# Mutating a nanobody against a bacterial Mut7-C RNase domain

A tryptophan, directly following an arginine in a helix, is the most distinctive residue of this site on a bacterial Mut7-C RNase domain-containing protein. The binder was a nanobody, numbered sequentially along its chain rather than by an antibody scheme. All structures and outcomes here were computed, and no binding was measured.

Target sequence: MRSDMDNSRHRFVADVMLGKLARWLRLLGCDVLYDNSGEDSSLLATALSENRILITHDTELARRAKSNGYLVETEGTENQLREIIRWFDIEPVLYGDRCPECNGTISEVPRESIEGEVPEYTYRTHNTFRRCENCGRIFWVGSHRELAQEDLKRILSNPVED

Starting nanobody: EVQLVESGGGLVQAGESLRLSCAASGSLSDIVAMGWYRQPPGKQREGVAAIYGESSTKYAESVKGRFAISKANAKNTVYLQMNSLRPEDTAVYYCKVETPRVSYWGQGTQVTVSS

In the starting model, the nanobody's A50 and K58 lay against that tryptophan, target W87, while its Y52 and E98 met target R86. Its R45 and K96 formed salt bridges with target D89. Each variant was built on, and compared with, the best design so far, called the baseline.

## Y to L at position 52

With L in place of Y in CDR2, predicted affinity rose sharply. The tyrosine had rested on target R86, whereas the leucine sat against target E83 and V160 and made a backbone-to-backbone hydrogen bond with V160. Binder V32 also gained target R86 and N158, and binder A60 gained target W87. The smaller aliphatic side chain probably let the loop settle against V160. This variant became the baseline.

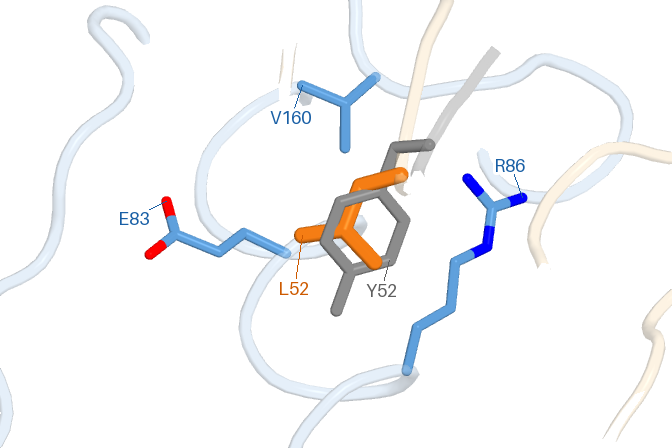
Y to L at 52 near target E83, R86 and V160, with the old binder laid onto the new pose (old side chain gray, new orange, target blue). These views use one predicted model apiece and draw its polar contacts as dashes; a bond that most other predictions lack is treated as absent in the text.

## L to V at position 52, E to P at position 98

This pair ranked far worse, and no reliable complex was predicted. Valine shortened the side chain that had reached target E83 and V160, while proline in CDR3 removed the charge paired with target R86. Either could have been responsible.

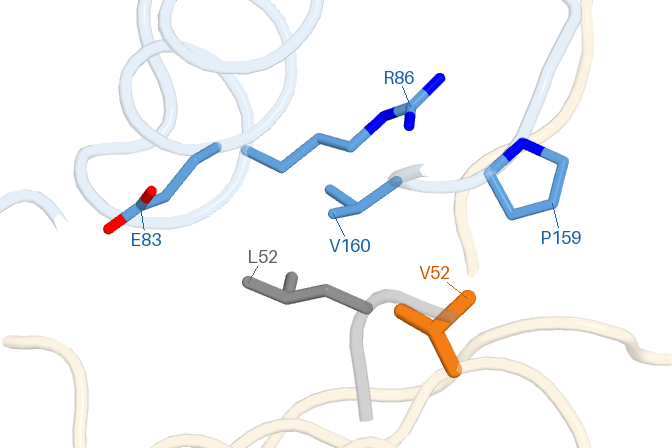
L to V at 52, laid onto the earlier pose, with target E83, R86, P159 and V160.

## G to R at position 53, S to A at position 55

The modelled interface deteriorated severely with these CDR2 mutations, leaving the placement uncertain. Binder G53 had grazed target P159 and V160, where arginine may not fit. Alanine lacked the hydroxyl with which binder S55 had hydrogen-bonded to target D162.

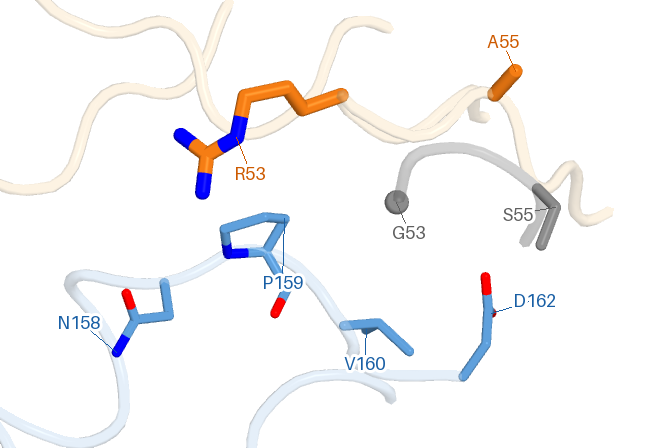
G to R at 53 and S to A at 55, laid onto the earlier pose, with target N158, P159, V160 and D162.

## V to P at position 32

Proline in CDR1 was predicted to be damaging. The valine had spanned target R86, N158 and P159, but proline kept only P159, perhaps because its ring folds back onto the backbone. Binder A33 and K96 gained contacts with target R86, while binder E98 lost its salt bridge there. The valine stayed.

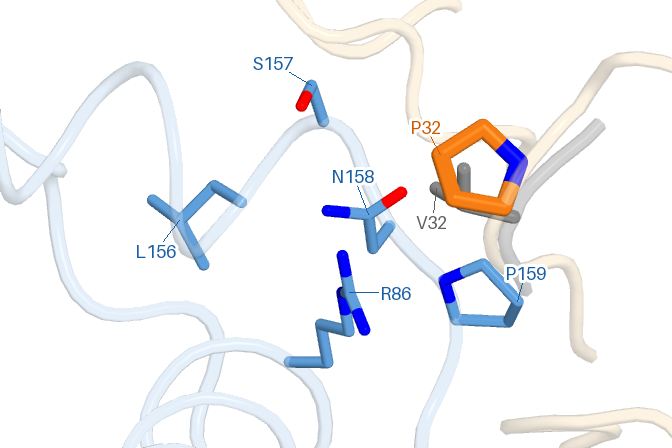
V to P at 32, with target R86 and L156 through P159.

## V to A at position 32, P to K at position 100

Predicted affinity fell steeply for this variant, which had no dependable binding mode. Alanine trimmed the valine's reach toward target R86, N158 and P159, and a flexible lysine replaced the CDR3 proline beside target S157. The two effects could not be separated here.

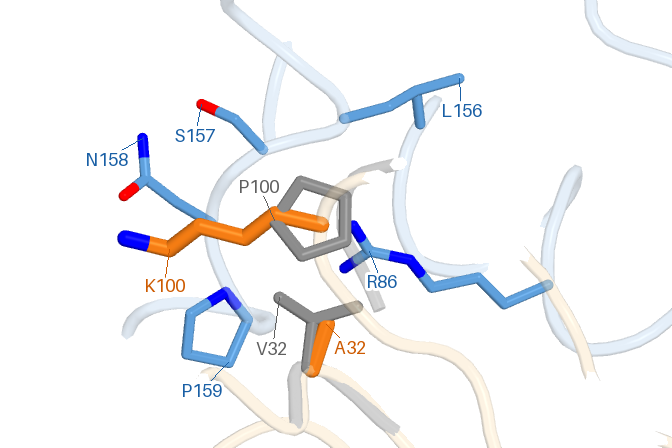
V to A at 32 and P to K at 100, laid onto the earlier pose, with target R86 and L156 through P159.

## G to W at position 53, S to G at position 55

Together these mutations were predicted to be highly damaging, and the nanobody could not be placed with confidence. As with the earlier pair at these positions, bulk was added beside target P159 and V160 while the hydroxyl facing target D162 was removed. Crowding, the missing hydrogen bond or an altered turn could each explain both results.

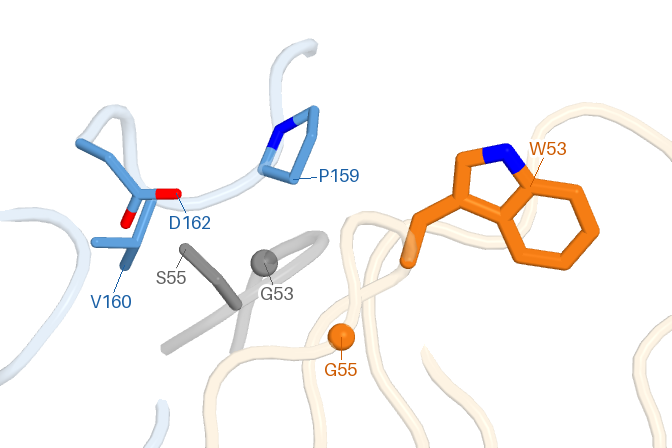
G to W at 53 and S to G at 55, laid onto the earlier pose, with target P159, V160 and D162.

## K to L at position 58

This single CDR2 mutation ranked far worse and gave no trustworthy complex. The lysine had lain along target Y70 and W87, hydrogen-bonded to the backbone of L71 and formed a salt bridge with E73. Leucine offers hydrocarbon for the aromatic rings but neither polar interaction, so the long reach and charged tip probably mattered.

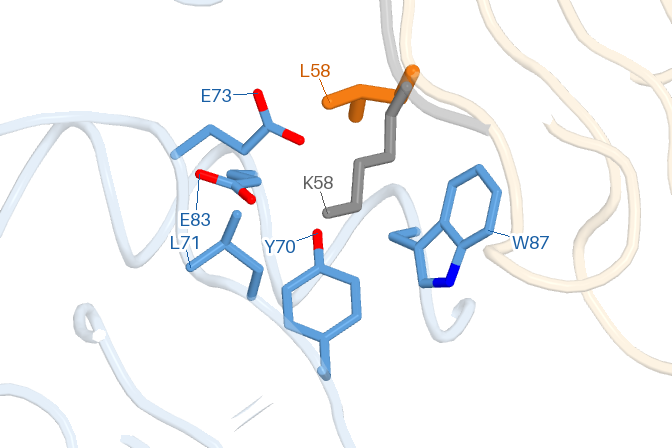
K to L at 58, laid onto the earlier pose, with target Y70, L71, E73, E83 and W87.

## Y to L at position 59

Leucine at this CDR2 position was predicted to be tolerated, with essentially no change in rank. Both side chains only brushed target W87, consistent with a peripheral role, although framework W105 lost contact with target D89. The baseline was kept.

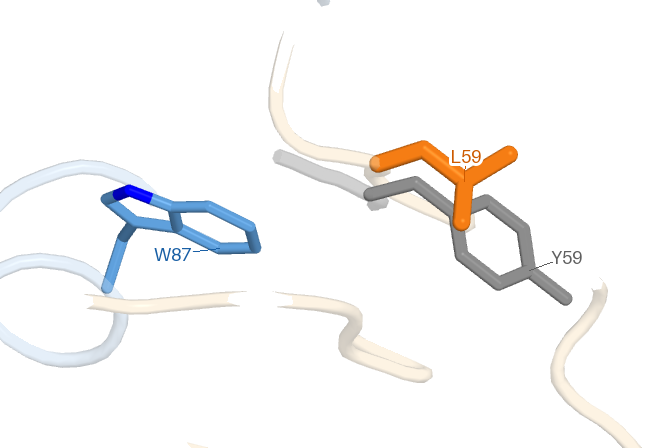
Y to L at 59, with target W87.

## A to W at position 33

The modelled interface improved with tryptophan in CDR1. Alanine had scarcely reached target R86, whereas the indole covered R86, W87 and V160, probably filling vacant space with a flat face suited to arginine and aromatic neighbors. Binder L52 gained target E73, and binder K96 hydrogen-bonded to the backbone of target R86.

There were losses too. Binder Y37 gave up a hydrogen bond to the target W87 backbone, and L52 lost target E83 and its backbone bond with V160. The tryptophan was carried forward.

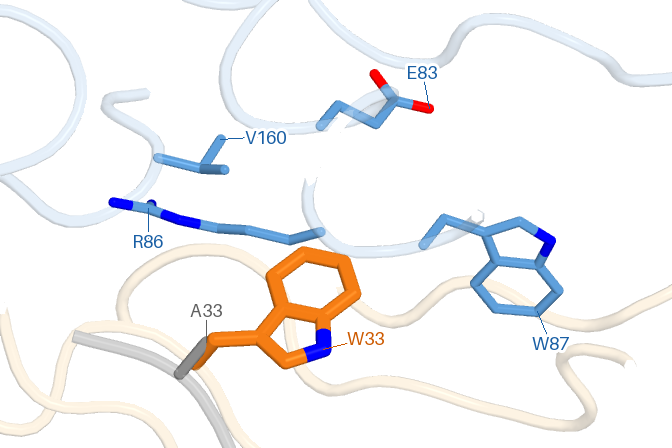
A to W at 33, with target E83, R86, W87 and V160.

## W to K at position 33, S to A at position 55

Against the new baseline this variant ranked far worse, without a credible docked structure. Lysine removed the ring covering target R86, W87 and V160 and may have been repelled by the arginine. Binder S55 had no stable target contact in this baseline, which made lysine the likelier cause without isolating it.

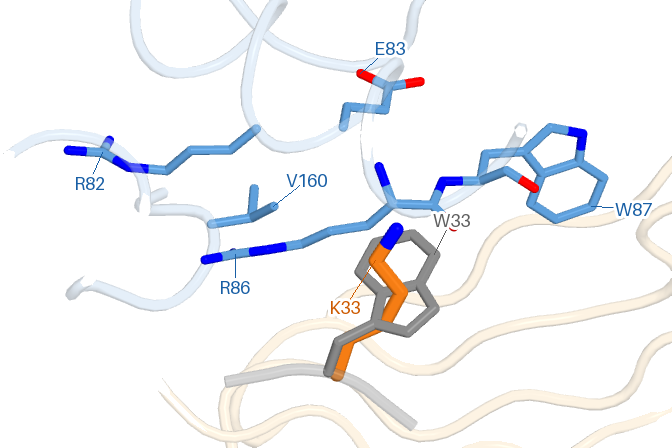
W to K at 33, laid onto the earlier pose, with target R82, E83, R86, W87 and V160.

## S to H at position 56

Histidine in CDR2 caused a large fall in predicted affinity, and the complex became uncertain. The serine had made only glancing contact with target D162, so lost contacts did not explain the result.

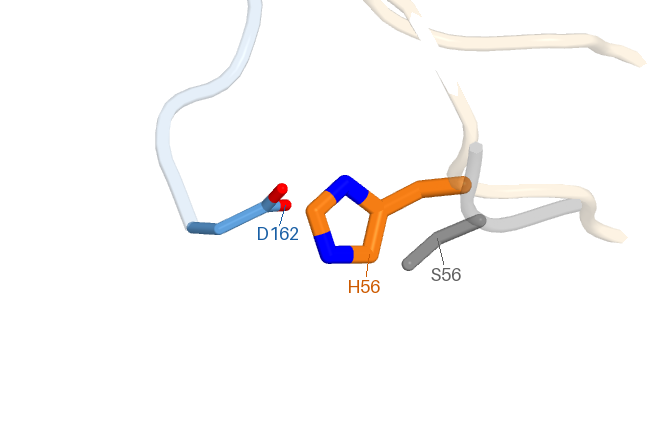
S to H at 56, laid onto the earlier pose, with target D162.

## A to L at position 50, L to I at position 52

These CDR2 mutations were predicted to be severely damaging, and no convincing arrangement emerged. Binder A50 had sat directly against target W87, possibly leaving no room for leucine. Isoleucine moved the branch closer to the backbone in a side chain that had met target E73 and V160. Both changes were plausible causes.

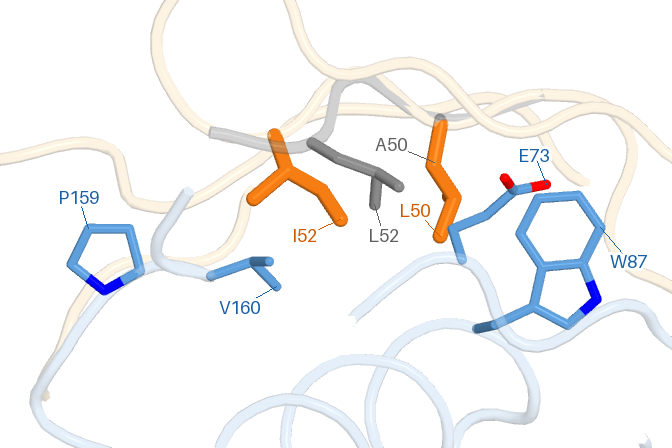
A to L at 50 and L to I at 52, laid onto the earlier pose, with target E73, W87, P159 and V160.

## V to A at position 32, W to K at position 33

The modelled interface deteriorated greatly with this CDR1 pair, and the nanobody docked differently. The original residues had together covered target R86, W87, N158, P159 and V160, with a hydrogen bond from the V32 backbone to R86. Now alanine just skimmed W87, while lysine lay against it and bonded to its backbone. Losing so much nonpolar surface probably undid the original fit.

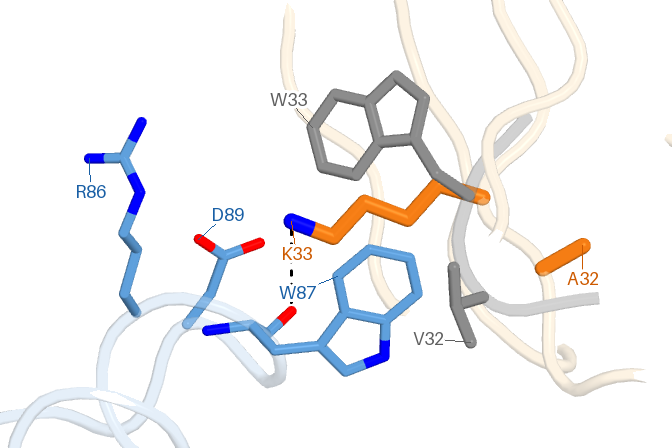
V to A at 32 and W to K at 33, with the old binder laid onto the new pose, near target R86, W87 and D89.

## S to P at position 56

The proline variant ranked far worse. The serine's faint contact with target D162 disappeared, binder V32 lost target R86 and N158, and binder W33 lost target W87. Given the histidine result, position 56 may need a small, adaptable residue to keep CDR2 and neighboring CDR1 seated.

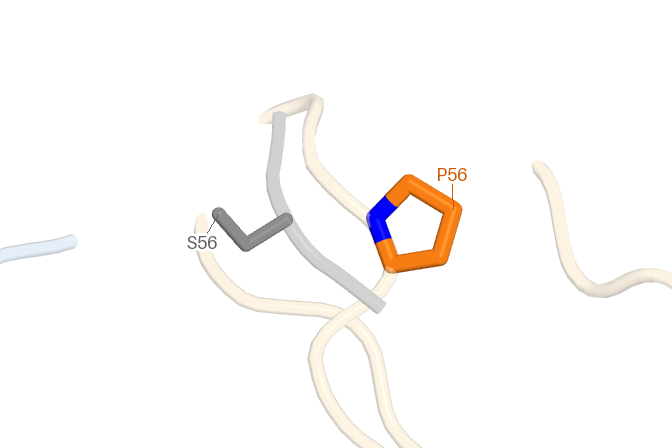
S to P at 56, with the old binder laid onto the new pose and no target residue close enough to draw.

## W to N at position 33, E to M at position 98

Predicted affinity dropped heavily with this pair, and the binding mode was unresolved. Asparagine was probably too small and polar to replace the ring over target R86, W87 and V160. Methionine removed a negative charge near target D89, but also the salt bridge with target R86. Neither mutation was tested alone.

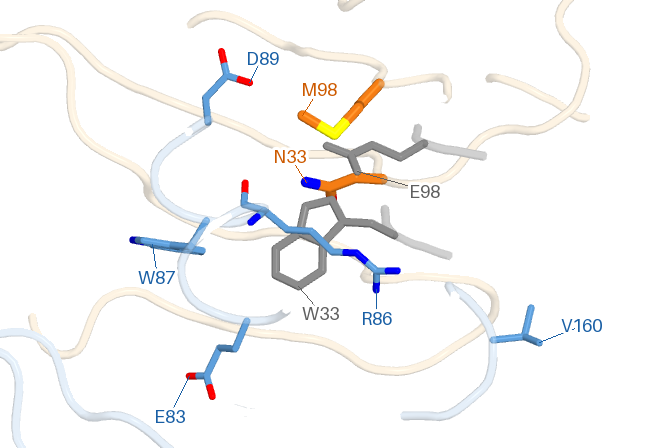
W to N at 33 and E to M at 98, with target E83, R86, W87, D89 and V160.

## A to V at position 50

Valine alone was predicted to be very damaging. It still touched target W87, and framework Q44 gained a hydrogen bond to target R9. However, binder W33 lost W87, and binder V32 and K96 lost contacts with target R86. The extra bulk probably held the surfaces apart, which would also fit the earlier leucine variant.

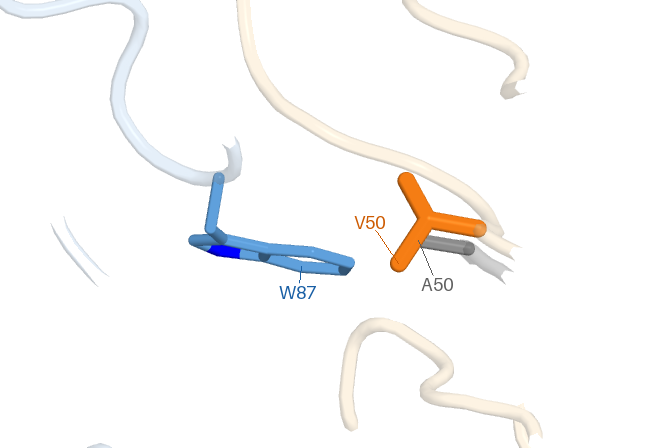
A to V at 50, with target W87.

## W to F at position 33, Y to H at position 59

This pair was predicted to be advantageous and became the baseline. Phenylalanine kept target R86 and W87 but released V160, while histidine had no lasting target contact where tyrosine had brushed W87. Binder L52 recovered target E83 and its backbone bond with V160, and binder Y37 regained its bond to the target W87 backbone. Binder E98 lost its salt bridge with target R86. The smaller ring may have given L52 room, though the gain could not be assigned to either mutation.

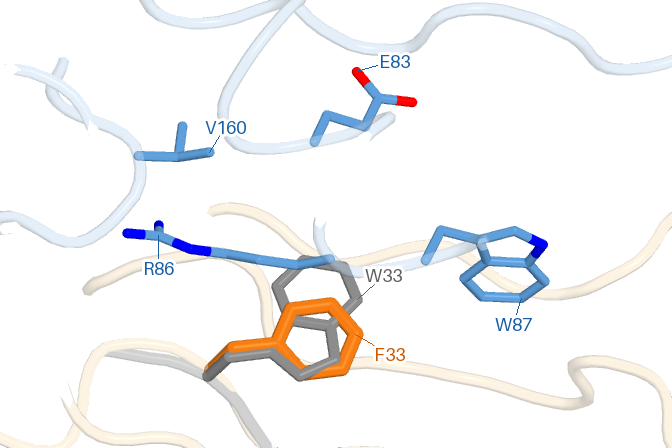
W to F at 33, with target E83, R86, W87 and V160.

## P to K at position 100

Lysine in CDR3 left predicted affinity about the same. Like proline, it rested against target S157, and binder E98 regained its salt bridge with target R86. This tolerance pointed to alanine at 32 as the problem in their earlier pairing, although the baseline had since changed. Proline was retained.

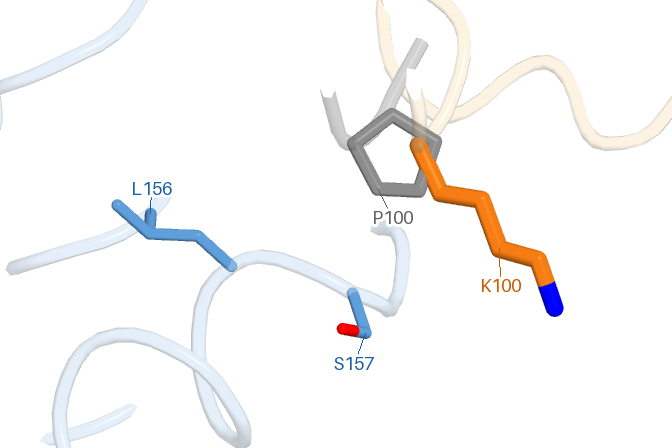
P to K at 100, with target L156 and S157.

## The resulting design

The best design carried A to F at position 33, Y to L at position 52 and Y to H at position 59. It ranked far better than the start, and its interface was predicted with confidence.

Final nanobody: EVQLVESGGGLVQAGESLRLSCAASGSLSDIVFMGWYRQPPGKQREGVAAILGESSTKHAESVKGRFAISKANAKNTVYLQMNSLRPEDTAVYYCKVETPRVSYWGQGTQVTVSS

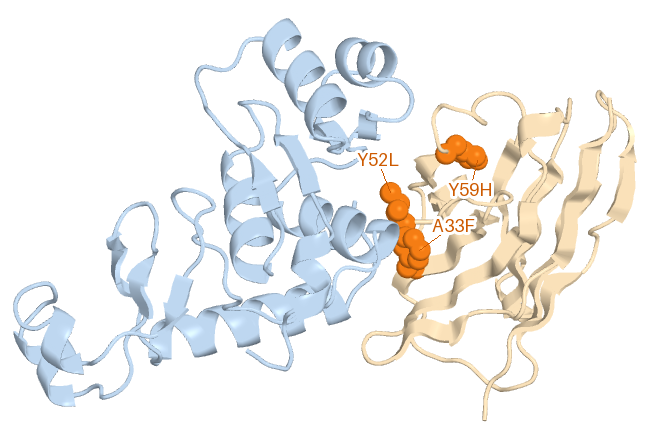
The whole final complex, with the target pale blue, the nanobody pale orange and side chains that differ from the start as orange spheres.

## What this target wants from a binder

The predictions favor close coverage of target R86 and W87, with an aromatic ring at binder position 33, valine at 32 and a small alanine at 50. They favor leucine at 52 beside target V160, and lysine at 58 to span Y70 and W87 and reach L71 and E73. In the final model, binder Y37 and K96 added hydrogen bonds to the target backbone, and K96 paired with target D89.

Binder positions 59 and 100 appeared permissive, and the salt bridge from binder E98 to target R86 did not track the ranking. The predictions argue against extra bulk at 50, leucine at 58, proline at 32, and histidine or proline at 56. Lysine or asparagine at 33, valine or isoleucine at 52, and replacements of G53 and S55 also look best avoided, though each was seen only alongside another mutation.